Side-chain substitutions in a minibinder against a Sphingomonadales urease

The site on this urease from Sphingomonadales posed a problem of mixed chemistry. Its helices placed leucines and aromatic rings beside acidic and basic side chains, so a binder had to cover nonpolar surface without burying charges unpaired. All structures and binding outcomes here were estimated by computation, and none was measured.

Target sequence: MIVTALTLLFAAQAAALGEDYPPCDQEKADQGIQSAMNICAYNDYRKADADLNATWKKAAANAKAIDADADTSQFAELLASQRAWLAYRDAQCELETNRYLGGSIMPLVRANCLESMTEKRTAELNKYLEFPN

Starting binder sequence: DDNDAAFRYLKKLKKRLQLAIKNGNDAEAYYNFAIDYLKQWVDWDDEPDEEAVEKLLEILQEMGDELKKAQ

Predicted complex (target, then binder):
């Protein structure tokens, strides 16, 4: 595995910025304060994203093990599938949020859409892991 | 093209960030969406396209700069 200085710099920036994200204030969100609702929805999305990434690591390791044993392209196909899914997820969530363009609710609707689609993808990857090959 | 899709999406998030700044709304949310997107796009690939990553990071840097100017 070759990791460039640019990729390492990005990883450090992402880790630092992610650590500063505000915690969910559920009491304010329950009161209907839009900024609090947006933050809580984003935190839920990040939790779903973390679950997806944990599942991805297992799926990727499984595919790489198959490839090492059988000289196949299982990981390459899995990665292509994941990237096609990512593009689909983002397009769908743009479609769902476009009516709120410029509005304060738009990040809430986006985060909810991203969370829902990410949870479904995690289920798909778990299903892939249950039926290896 | 996977690279083209990523470029278009990050550029769209930048436009959303700019509009949120103009309207006094949560612009930081779009910066965070963009960071998480690029992390996802890079982390799943053992050997990501370095030129594509460079261009995506340029967009992310521009978004960060605009957010700082607005604060």
């Amino acid at each position: 595995m070759i990791v460039t200085a640019l990729t390492l710099l990005f990883a450090a920036q992402a880790a630092a910025l992610g650590e500063d994200y505000p915690p969910c204030d559920q009491e304010k969100a329950d009161q209907g304060i839009q900024s609090a609702m947006n933050i809580c929805a984003y935190n839920d999305y990040r939790k779903a994203d973390a679950d997806l990434n944990a599942t991805w690591k297992k799926a990727a390791a499984n595919a790489k093990a198959i490839d090492a044993d059988a000289d196949t392209s299982q990981f390459a196909e899995l990665l292509a599938s994941q990237r096609a899914w990512l593009a689909y997820r983002d397009a769908q969530c743009e479609l769902e949020t476009n009516r709120y363009l410029g509005g304060s609710i738009m990040p809430l609707v986006r985060a909810n859409c991203l969370e829902s689609m990410t949870e479904k993808r995690t289920a798909e990857l778990n299903k892939y892991l249950e039926f290896p090959n | 093209d996977d690279n083209d899709a990523a470029f278009r999406y990050l550029k769209k998030l930048k436009k959303r960030l700019q509009l949120a700044i103009k309207n006094g709304n949560d612009a930081e949310a779009y910066y965070n969406f963009a960071i998480d997107y690029l992390k996802q796009w890079v982390d799943w690939d053992d050997e990501p396209d370095e030129e594509a990553v460079e261009k995506l990071l340029e967009i992310l840097q521009e978004m960060g700069d605009e957010l700082k100017k607005a604060q």

The 71-residue binder laid its second helix across the site, with its first helix along target D90 to G102 and its third against target L6 and F10. Each round altered the binder and was compared with the current lead, the best design to that point.

Round 1 made Y9L in the first helix, where the tyrosine had rested against target D90. The predicted call was better, and Y9L was carried forward. Leucine kept that contact, while binder D2 gained a salt bridge to target R83 and binder R16 a hydrogen bond to target N98. The smaller side chain may have let the helix settle more favorably.

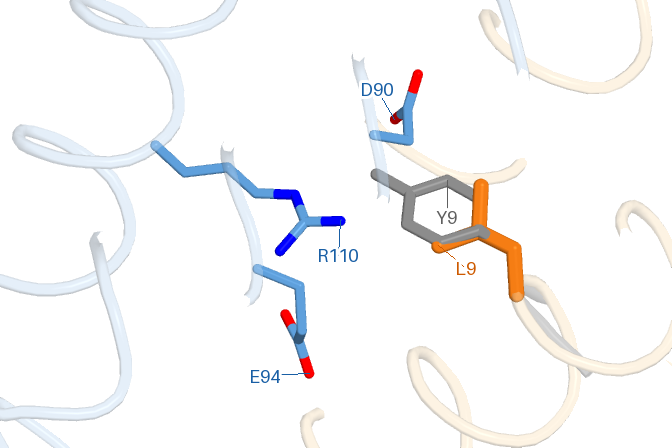
Y9L near target D90, E94 and R110, with the old side chain gray, the new one orange and target residues blue. Only one of the repeated predictions is pictured each time, with dashes for its possible hydrogen bonds; the text follows the consensus of the predictions, so the two can differ.

Round 2 combined F33W in the second helix with L57W in the third. The phenylalanine had touched target Y42, P107, R110, A111 and L114, and the leucine target L6, T7 and F10. In silico, the pair sharply lowered affinity. Binder W33 hydrogen-bonded to target D90 but kept only R110 of its former partners, and binder W57 met target F10 and Q13. The binder shifted, possibly to accommodate one or both larger rings.

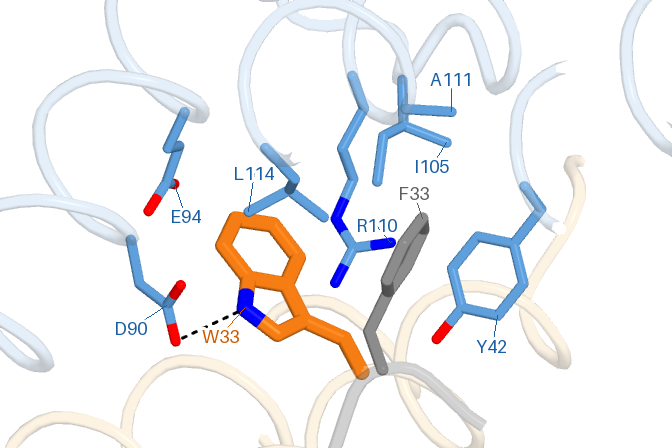
F33W near target Y42, D90, R110 and L114.

Round 3 tried F33N alone, at the same largely nonpolar patch. With asparagine in place, predicted engagement was far worse than for the current lead. It hydrogen-bonded to target R110, while neighboring binder N32 lost target Y42. A polar amide may have been costly to bury here.

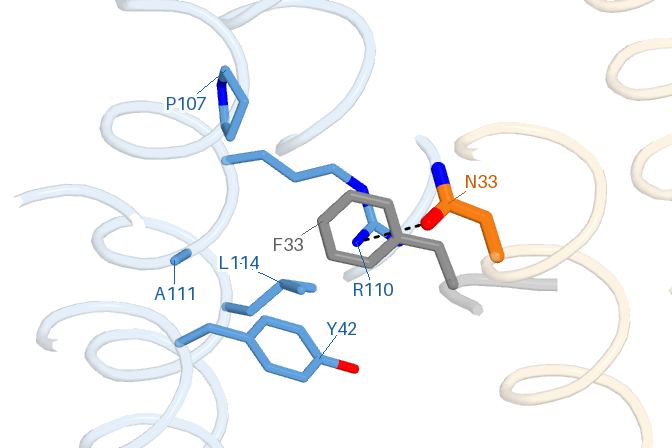
F33N near target Y42, P107 and R110.

Round 4 paired F33W at that patch with D46E, in a loop where the aspartate had formed a salt bridge with target K64. The computed call was worse. Glutamate preserved the bridge, whereas tryptophan again contacted only target D90 and R110, making its fit the likelier, though unisolated, cause.

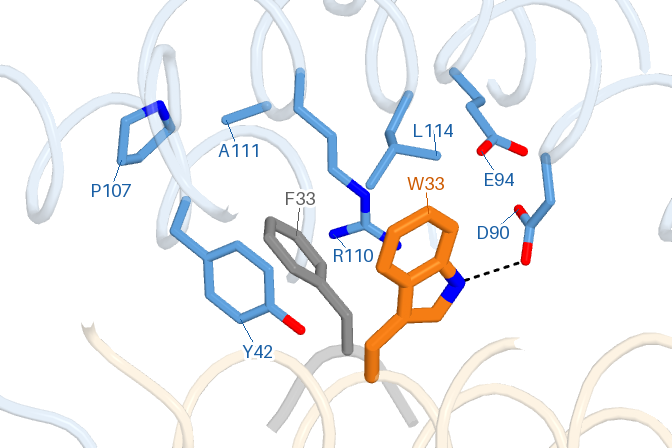
F33W near target D90, P107 and R110.

Round 5 made L9F, beside target D90, and F33I, at the patch around target P107. In silico, affinity fell steeply. Binder F9 retained its partner, but binder I33 reached only target R110, and the first helix lost target N98 and L101. Either added bulk at position 9 or branching at position 33 could have disturbed the fit.

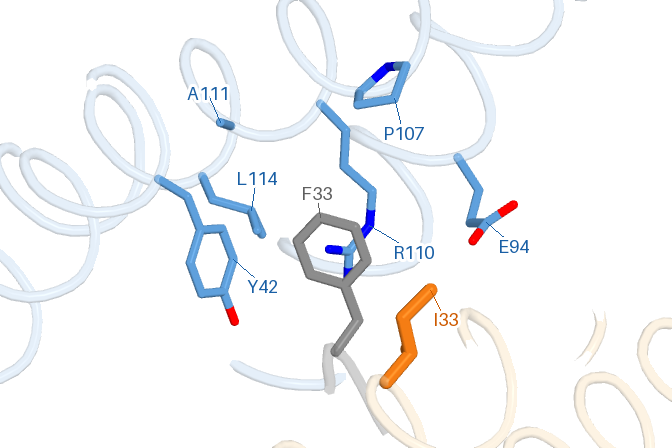
F33I near target Y42, R110 and L114.

Round 6 introduced K69E at a third-helix position with no persistent target contact. With the charge reversed, the target was predicted to be engaged about as well as before. Glutamate also found no partner, which probably explained the indifference, and it was not retained.

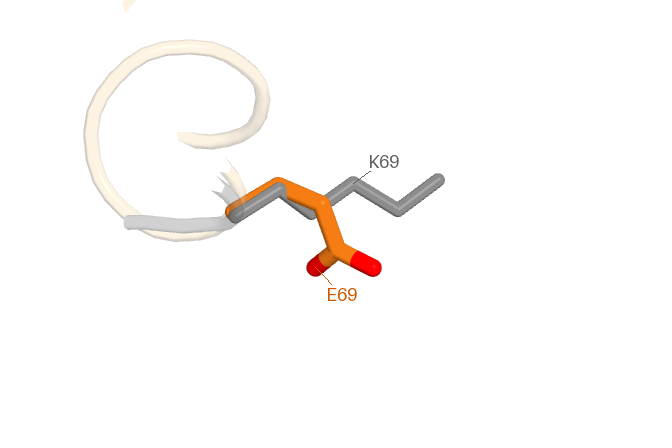
K69E, with no target residue near enough to be drawn.

Round 7 combined Y37N and V42F in the second helix. The tyrosine had lain against target L86 and D90, and the valine had grazed target M1. The predicted call was worse. Asparagine hydrogen-bonded to target D90 but gave up L86, while phenylalanine only brushed target F10 and R83. Lost nonpolar contact was a plausible cause, although neither substitution was tested alone.

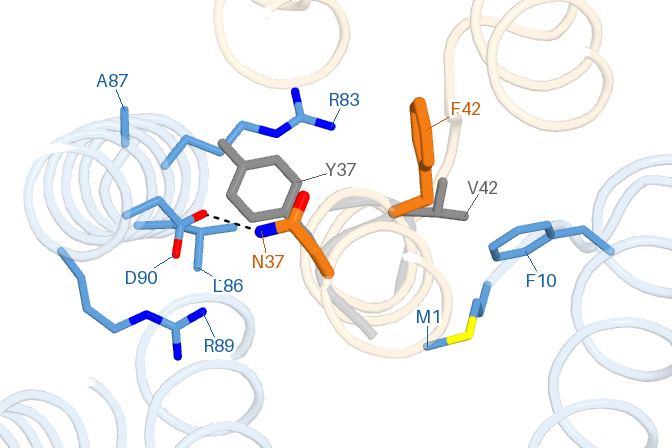
Y37N and V42F near target M1, F10, L86 and D90.

Round 8 made A5S in the first helix, where alanine had lightly contacted target A87. In silico, affinity dropped greatly. Serine held no lasting contact, and the same helix lost contacts with target E94 and L101. Serine's weaker helix preference may have contributed, but the local contacts did not explain so large an effect.

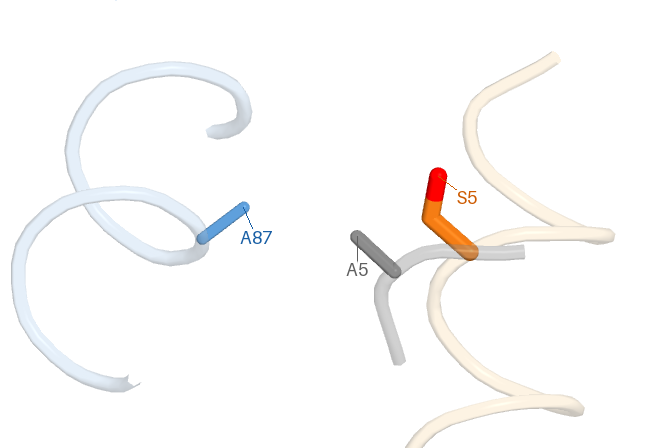
A5S near target A87.

Round 9 tested Y37M, replacing the ring against target L86 and D90. With methionine in place, modelled engagement roughly matched that of the current lead, which stayed unchanged. Methionine kept target L86 and lost D90, suggesting that the nonpolar contact mattered more.

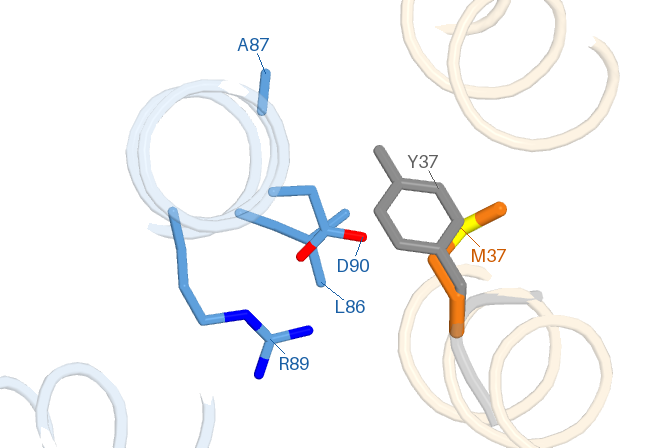
Y37M near target L86 and D90.

Round 10 combined K12S in the first helix with Q40K in the second. Binder K12 had leaned on target E94, and binder Q40 had hydrogen-bonded to target Y45, D49 and R89. The computed call was better, and both substitutions joined the current lead. Serine hydrogen-bonded to target E94, and binder R16 gained bonds to target T97 and the E94 backbone. The new lysine kept target Y45, touched L86 and formed a salt bridge with D49, despite the like charge of R89 nearby. That bridge, a closer first helix, or both could have accounted for the gain.

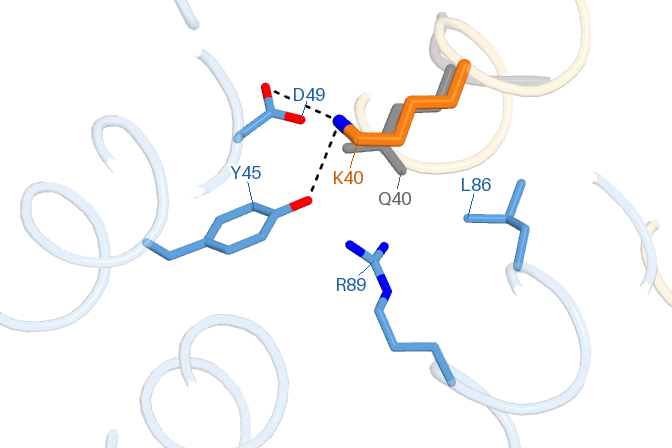
Q40K near target Y45, D49, L86 and R89.

Round 11 made F33A, removing the ring that now touched target Y42, P107, R110 and L114. In silico, affinity was essentially unaltered, and the current lead stood. Alanine only skimmed target D90 and E94. The ring thus appeared dispensable in this background, and earlier replacements may have suffered more from awkward shape or polarity than from its absence.

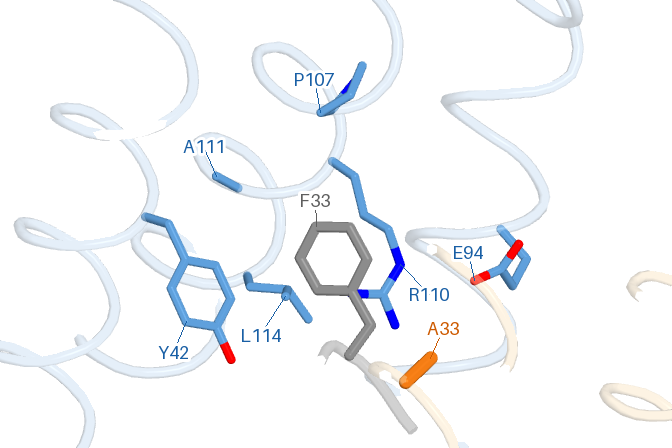
F33A near target Y42, E94, P107 and R110.

Round 12 tried I35V in the second helix, where isoleucine had met target Q13, A14 and L17. With valine in place, predicted engagement was about the same, and isoleucine was kept. Valine maintained these contacts and added target F10, so a smaller branched side chain apparently sufficed.

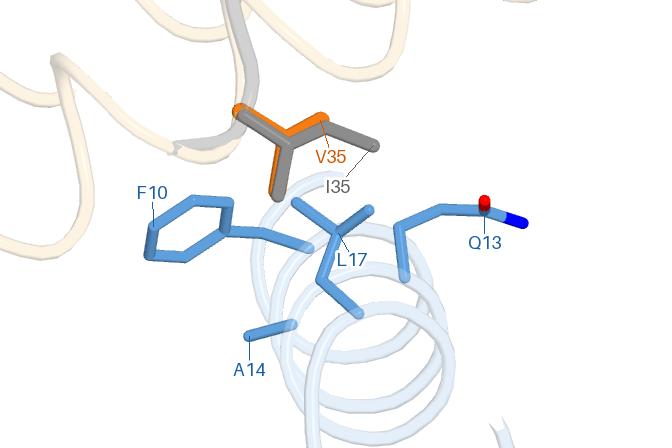
I35V near target F10, Q13, A14 and L17.

Round 13 paired K39R, at a second-helix position touching target A14, with L57I, against target L6, T7 and F10. The predicted call was no real difference, and neither was adopted. Arginine added a hydrogen bond to the backbone of target A14, and isoleucine kept the leucine's partners. Both probably conserved the relevant chemistry.

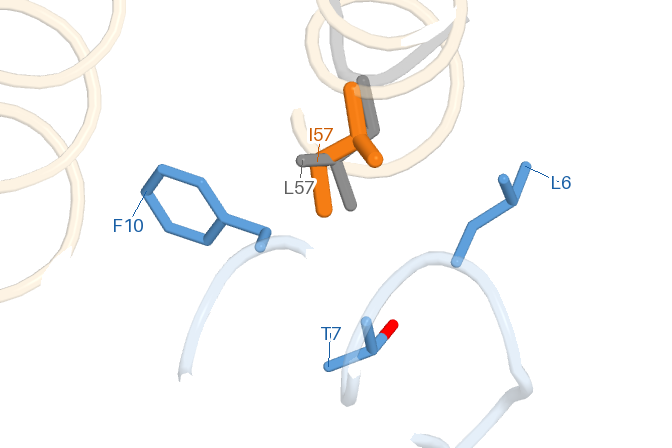
L57I near target L6, T7 and F10.

Round 14 combined N25Y and K40F. The loop asparagine had bonded to the backbone of target G102 and touched S104, while the lysine had engaged target Y45, D49 and L86. In silico, the pair lowered affinity severely. Tyrosine merely grazed target S104, and phenylalanine lay against target D49, N53 and L86. Both positions lost polar bonds, and either loss could have been responsible.

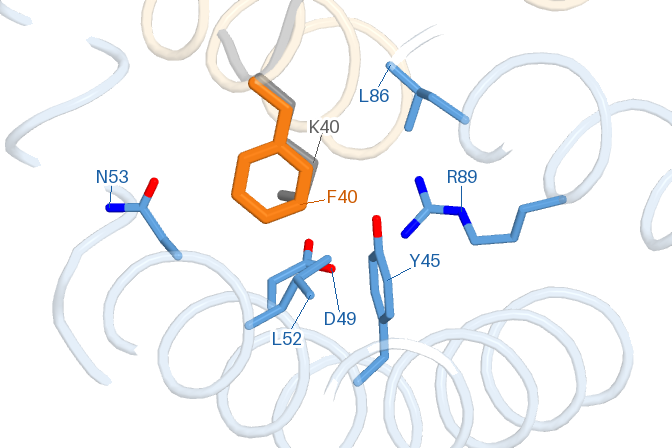
K40F near target D49, N53 and L86.

Round 15 made K40E alone, replacing the lysine paired with target D49. With glutamate in place, the target was predicted to be engaged less well than by the current lead. Glutamate hydrogen-bonded to target N53 but sat close to D49, probably turning an attraction into a repulsion.

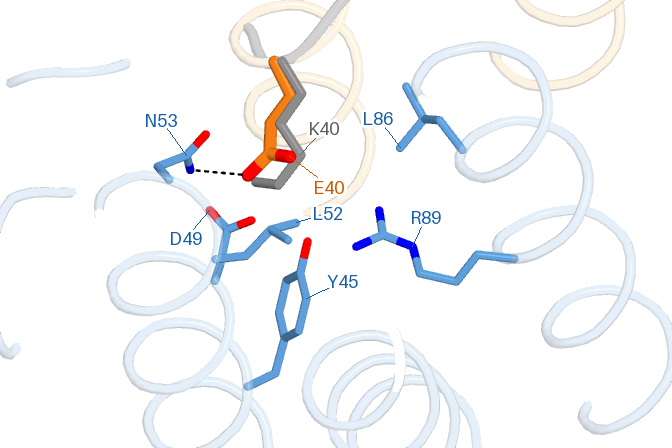
K40E near target D49, N53 and R89.

Round 16 tested R16I in the first helix. Arginine had formed a salt bridge with target E94, bonded to T97 and N98, and touched L101 and M106, close to the positive R110. The computed call was no appreciable difference, and arginine stayed. Isoleucine contacted only target M106. Relief from charge repulsion may have offset the lost bonds.

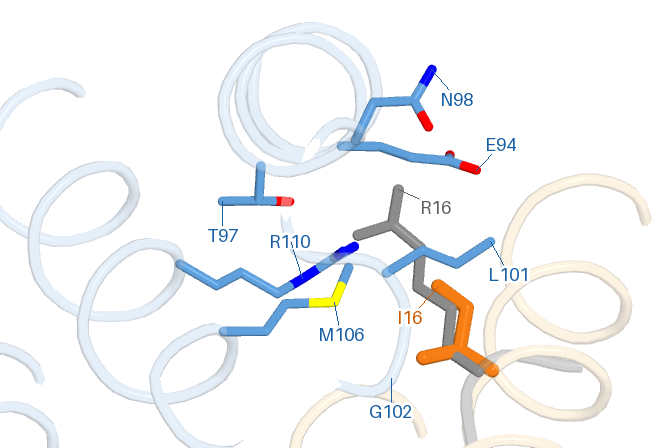
R16I near target E94, N98, M106 and R110.

The best design overall came from round 10 and carried Y9L, K12S and Q40K. It was predicted to bind far better than the starting design, with a confidently modelled interface.

Final binder sequence: DDNDAAFRLLKSLKKRLQLAIKNGNDAEAYYNFAIDYLKKWVDWDDEPDEEAVEKLLEILQEMGDELKKAQ

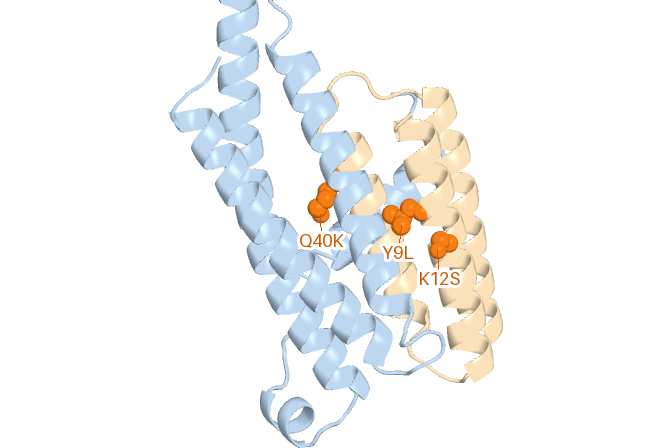
The final complex, with the target pale blue, the binder pale orange and the substituted side chains as orange spheres.

Overall, the predictions favored leucine over tyrosine at binder position 9, and serine at 12 together with lysine at 40, facing target E94 and D49 respectively. They also favored alanine over serine at 5 and, more tentatively, a side chain at 37 able to reach target L86. Binder positions 35 and 57 accepted medium aliphatic residues against the target's N-terminal helix, 33 accepted phenylalanine or, in the final background, alanine, and 16 accepted arginine or isoleucine. Binder W44, set among target W56, W85 and L86, and binder W41 and D45, against target R83, also carried the modelled interface but were never varied. The predictions disfavored glutamate at 40 and asparagine at 33, along with paired substitutions that placed tryptophan or isoleucine at 33 or aromatic rings at 25, 40 or 57.